Edits to a nanobody directed against a bacterial L-2-amino-thiazoline-4-carboxylic acid hydrolase

Target hydrolase: MSIFEKIDKADLKELLIKNWMTHDAMWLYHCVNECGIDKMNTINQAAVKSMASIEIQRIRKLLGIPKDKKIETIEELMAIMETAMEIVKGDFMDFTYSATPEGVLSWKWNKCFAYDGIKSLGLLDDYKCGILIRINSWLDTLGIKYEITPVIDKCIMHTKGRCEGEYRIFL

Starting nanobody: EVQLVESGGGLVQTGGSLRLSCTASGSGPYLIFEGWYRQVPGTQYELVAGITTKGFKFYEDSVKGRFTISRDNAKNTLYLQMNSLKPEDTGMYYCAGLASGYEGLSWGQGTQVTVSS

The site was largely helical, with nonpolar target residues (L62, L63, M78, A79, I80, I87) alongside acidic ones (E75, E76, E82, E86). It also included K9, a loop carrying K69 and the strand from Y97 to A99. Numbering is sequential along each chain and follows no antibody scheme. All structures and outcomes described here were predicted by a model, and none was verified by measurement.

Each mutant was built on and compared with the current lead, initially the starting nanobody. Edited residues always belong to the binder.

Mutant 1 combined K54R and F56Y in CDR2. K54 lay against target E82 and Y97, and F56 against target M78, A79, E82 and A99. Predicted binding was essentially unchanged. R54 added a hydrogen bond to the target Y97 backbone, while Y56 touched target E75 instead of A99. The edits may have had small or opposing effects.

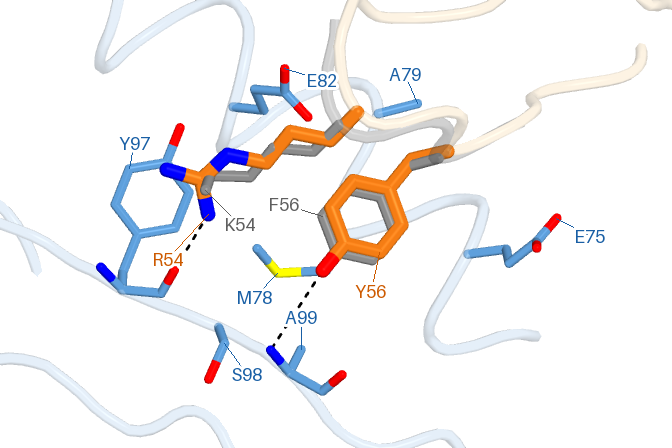
F56Y and K54R near target M78, E82, Y97 and A99, with old side chains in gray, new ones in orange and target residues in blue. Here and below, any dashes link polar atoms that lie close in one sampled model; the text counts only contacts that most of the models share.

Mutant 2 carried K54R alone, again replacing the lysine beside target E82 and Y97. This edit was predicted to weaken binding and was dropped. Arginine kept the old contacts and bonded to the Y97 backbone, so the contacts did not explain the loss. Comparison with mutant 1 suggested that F56Y had offset it there.

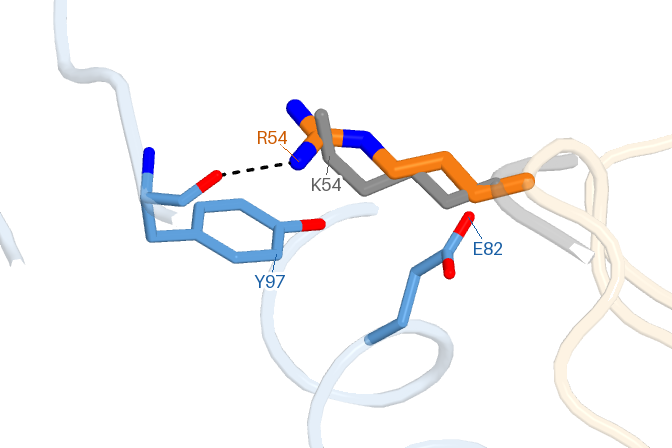
K54R beside target E82 and Y97.

Mutant 3 introduced T53R in CDR2, where the threonine's backbone was hydrogen-bonded to target E82. The calculation favored the edit, and this mutant became the current lead. R53 made the same bond and no new contact. Longer-range attraction between arginine and the acidic helix was one possible reason for the gain.

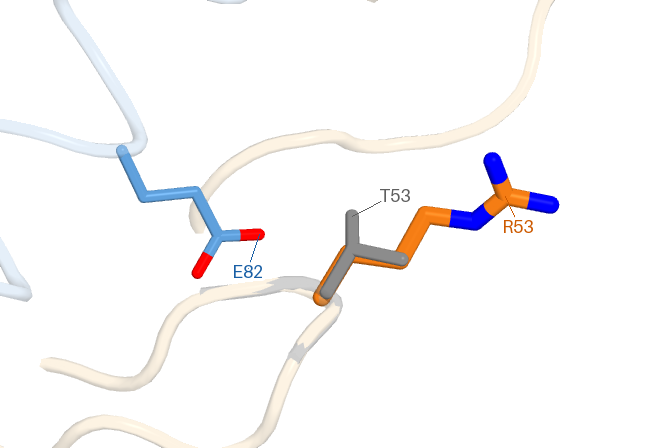
T53R beside target E82.

In mutant 4, Y59F removed the hydroxyl from a CDR2 residue whose backbone bonded to target K69. Expected affinity stayed about the same, and the lead was retained. The bond persisted, presumably because it did not involve the binder side chain.

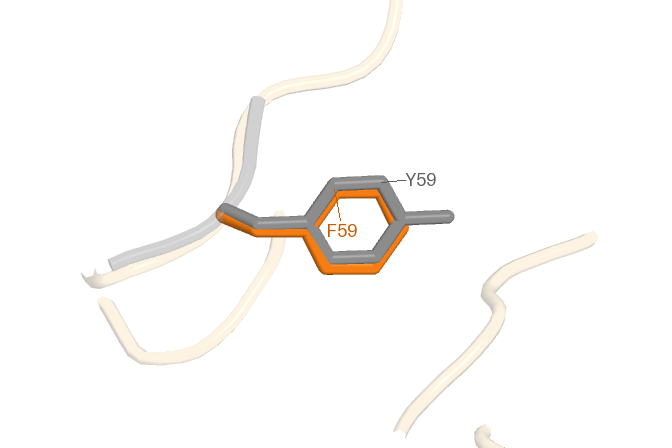
Y59F, with no target residue near enough to be drawn.

Mutant 5 combined K54R, K57T and F58I. K54 touched target E82 and Y97, the K57 backbone bonded to target E75, and F58 rested against target I65, K69 and E76. The calculation showed no clear preference, so the lead stood. R54 again reached the Y97 backbone, and T57 preserved the E75 bond. I58 exchanged I65 for target A79 and I80, a shift between nonpolar surfaces whose value could not be separated from the other edits.

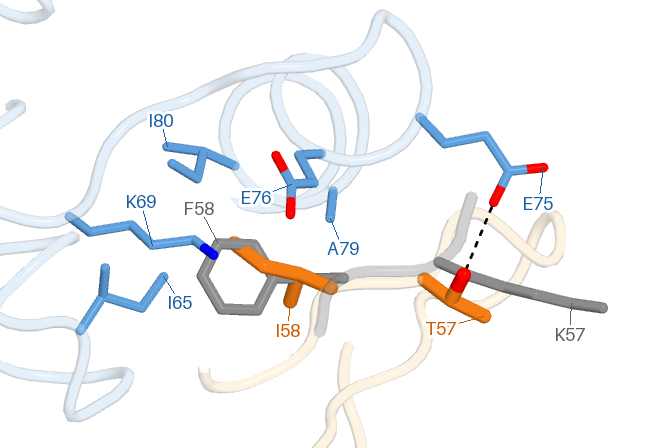
F58I and K57T among target I65, K69, E75, E76, A79 and I80.

Mutant 6 paired F56Y with E103S in CDR3. F56 covered target M78, A79, E82 and A99, whereas E103 had no stable contact in the current lead. The pair was predicted to stabilize the complex and was carried forward. Y56 formed a hydrogen bond to the target A99 backbone, S103 grazed target L62, and binder K54 gained a bond to the target Y97 backbone. The added hydroxyl may have helped, as may the removal of a negative charge near an acidic site, but neither edit was tested alone.

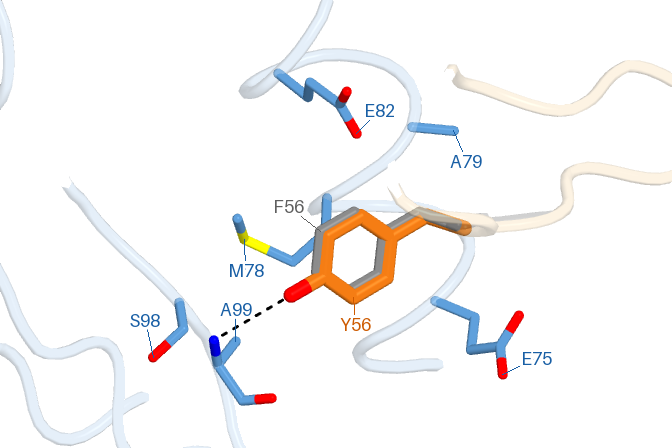
F56Y against target M78, A79, E82 and A99.

In mutant 7, Y56I replaced the ring that lay over target M78, A79 and E82 and bonded to A99. A large reduction in affinity was expected, and tyrosine was kept. I56 still touched the helix but made no bond to the strand. Binder K54 also lost its contacts with target Y97, and binder R53 its bond to target E82. A shorter, branched side chain probably could not span helix and strand or support the neighboring loop residues.

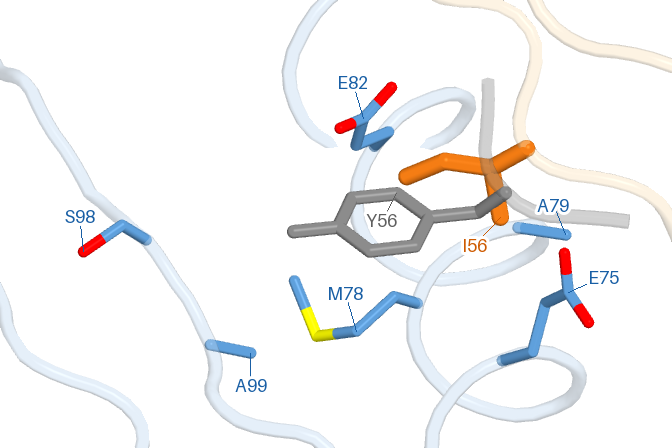
Y56I near target E75, M78, A79, E82 and A99.

Mutant 8 brought together K54R, F58I and the CDR3 edit Y102E. K54 engaged target E82 and Y97, F58 met target I65, K69 and E76, and Y102 leaned on target K9. This mutant was predicted to bind more tightly and became the current lead. R54 kept the lysine's contacts, I58 shifted from I65 to target A79 and I80, and E102 formed a salt bridge with K9, although binder Y56 lost its bond to target A99. The new charge pair was a plausible contributor, since the other two edits had brought no gain in mutant 5, but the backgrounds differed and the credit remained uncertain.

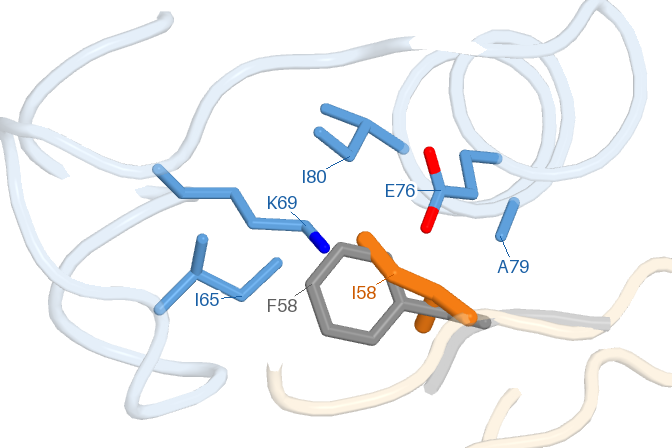
F58I among target I65, K69, E76, A79 and I80.

Mutant 9 carried Y59Q, at the residue whose backbone bonded to target K69. The edit was predicted to neither strengthen nor weaken binding appreciably and was not adopted. Glutamine maintained the bond, suggesting that even the aromatic ring was dispensable here.

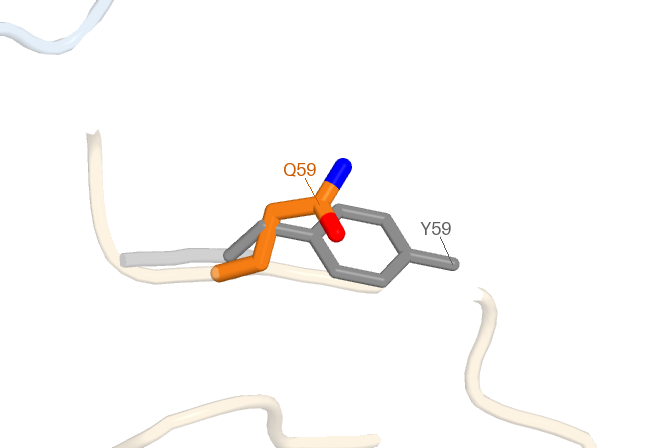
Y59Q, with no target residue within drawing distance.

Mutant 10 combined T52S and K57T. T52 touched target A79 and E82 and hydrogen-bonded to the latter, while K57 lay along target E75 and bonded to it through the backbone. Predicted stability was little changed, leaving the lead in place. Both bonds survived, the smaller side chains gave up some packing, and binder R54 gained a salt bridge with E82. These changes may have balanced out.

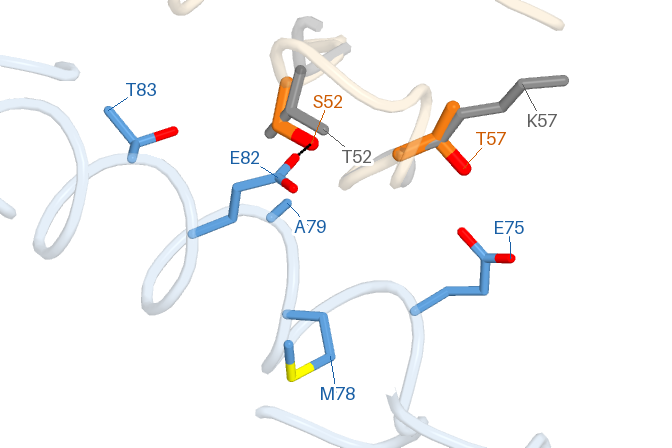
T52S and K57T along target E75, A79 and E82.

Mutant 11 contained T52N, R54Y and L98T. T52 and R54 both bonded to target E82, R54 also engaged target Y97, and L98 in CDR3 sat against target L62 and I87. The calculation strongly disfavored the combination, which was discarded. N52 bonded instead to the target M78 backbone and Y54 to target E86, while T98 had no lasting contact. Binder positions 52 to 54 all lost their hydrogen bonds to E82. That loss, the missing leucine contacts or both probably outweighed the new bonds.

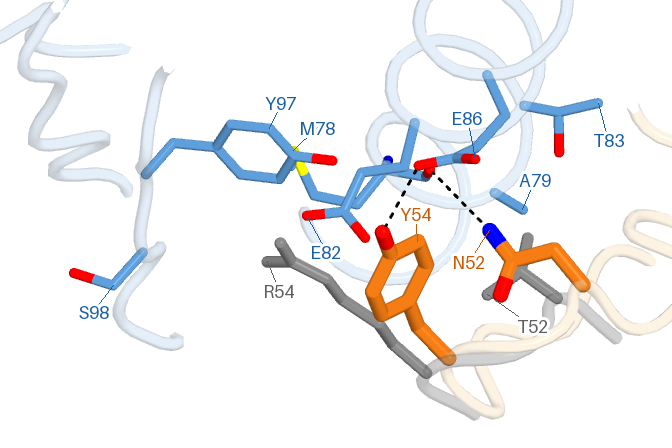
T52N and R54Y near target M78, E82, E86 and Y97.

In mutant 12, S103G removed a side chain that only brushed target L62. Expected affinity was similar, and serine was retained. Glycine made the same marginal contact, consistent with a peripheral position.

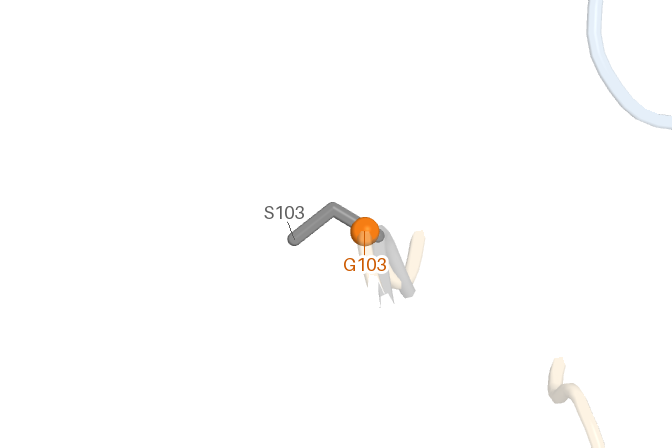
S103G, with no target residue close enough to show.

Mutant 13 joined T52S and K57T to G101L in CDR3. T52 contacted target A79 and E82, K57 contacted target E75, and G101 lay just within reach of target K9 and K13. It was predicted to bind more weakly, so the lead was kept. L101 touched target I87, and binder R53 traded its backbone bond to E82 for a salt bridge with target E86. Because the other two edits had been neutral together, G101L was the likely cause, perhaps because the loop needed glycine's small size or flexibility.

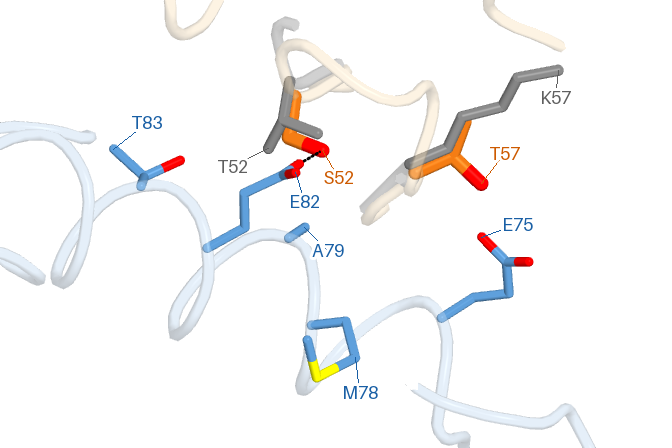
T52S and K57T of mutant 13 near target E75, A79 and E82.

Mutant 14 combined T52S and K57T, at the residues facing target A79, E82 and E75, with G104E, at a glycine that skimmed target L62. The calculation rated it about level with the lead, which was retained. E104 remained marginal, apparently leaving room for its larger side chain. Binder R54 gained a salt bridge with E82, while binder R53 again lost its backbone bond, so that loss alone was unlikely to explain mutant 13.

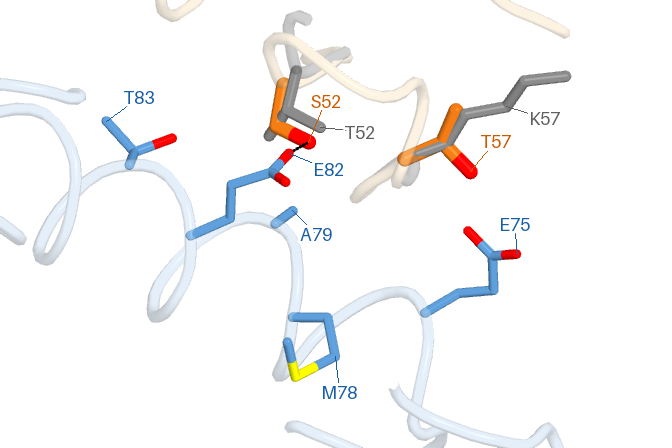
T52S and K57T of mutant 14 near target E75, A79 and E82.

Mutant 15 paired F33W in CDR1 with E102D. F33 rested on target L63, and E102 formed the salt bridge with target K9. No clear change in binding was predicted, and neither edit was kept. W33 extended to target T83, whereas the shorter D102 lost the salt bridge. Either the larger ring compensated, or the bridge contributed little.

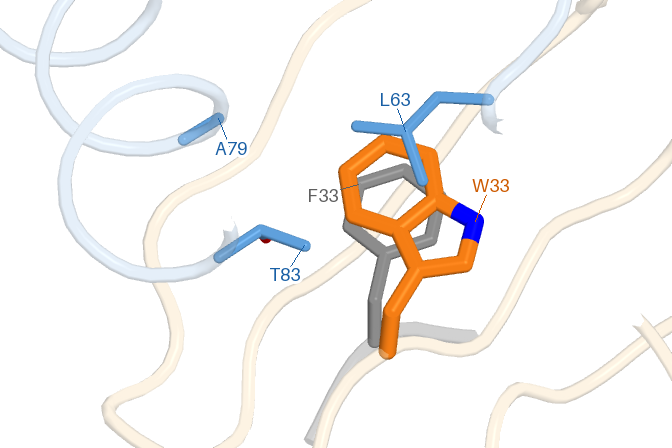
F33W near target L63, A79 and T83.

Mutant 16 carried F33I, R53K and L98S. F33 and L98 covered the nonpolar target residues L63, L62 and I87, and the R53 backbone bonded to target E82. The edits were predicted to destabilize the complex greatly and were rejected. K53 preserved the bond, but neither I33 nor S98 stayed in contact with the target. Lost hydrophobic packing was the likeliest explanation, although no single edit was isolated.

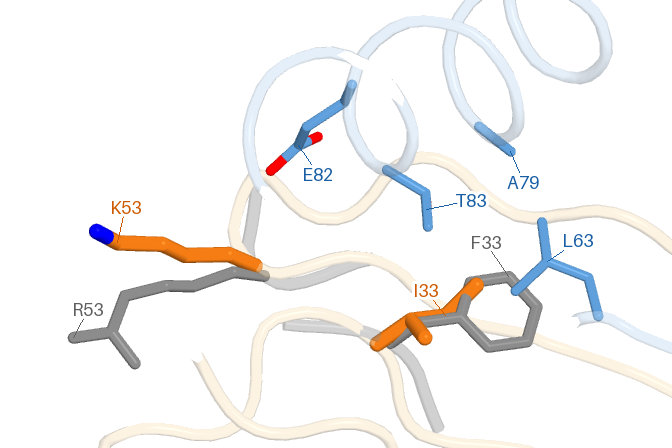
F33I and R53K near target L63, A79, E82 and T83.

In mutant 17, I32P replaced a CDR1 residue lying against target E86. The edit was expected to reduce affinity and was not retained. Proline still touched E86, so the contacts offered no explanation, though its ring may have strained the loop backbone.

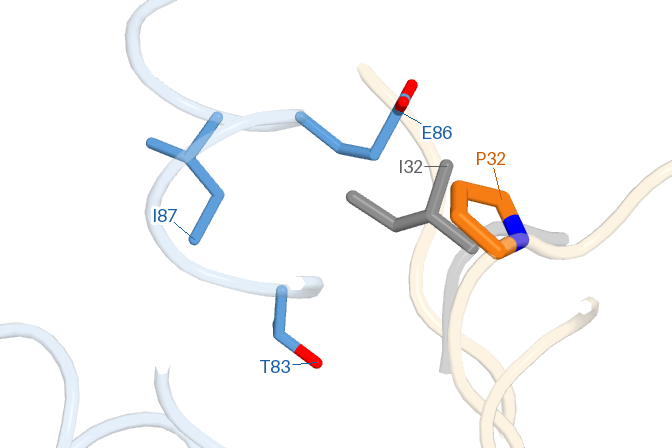
I32P near target T83, E86 and I87.

The best design overall was mutant 8, which differed from the start by T53R, K54R, F56Y, F58I, Y102E and E103S. The calculation strongly favored it over the starting nanobody, and its interface was modelled with confidence.

Final nanobody: EVQLVESGGGLVQTGGSLRLSCTASGSGPYLIFEGWYRQVPGTQYELVAGITRRGYKIYEDSVKGRFTISRDNAKNTLYLQMNSLKPEDTGMYYCAGLASGESGLSWGQGTQVTVSS

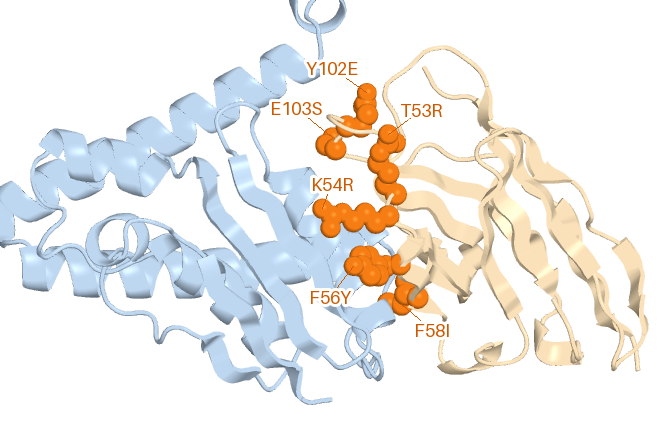
The whole final complex, with the target in pale blue, the binder in pale orange and side chains that differ from the start as orange spheres.

Overall, the predictions favored a binder whose CDR2 followed the acidic helix and gathered hydrogen bonds around target E82. This meant a small hydroxyl side chain at binder position 52, arginine rather than threonine at 53, and an aromatic ring, probably best tyrosine, at 56. Position 54 was basic in every lead, although arginine alone fared worse than lysine, and either phenylalanine or isoleucine served at 58. Positions 57 and 59 bonded through the backbone and tolerated the substitutions tried.

Outside CDR2, the favored designs placed an aromatic residue at 33 against target L63 and leucine at 98 against target L62 and I87, with a possible benefit from glutamate at 102 near target K9. The unedited framework also took part, with Y37 and L47 bonding to the target backbone at L63 and G64, D61 pairing with target K69, and K64 with target E72 and E76. The predictions argued against isoleucine at 56, proline at 32 and probably leucine at 101, and against combinations that dismantled the bonds to E82 or withdrew the nonpolar contacts of positions 33 and 98.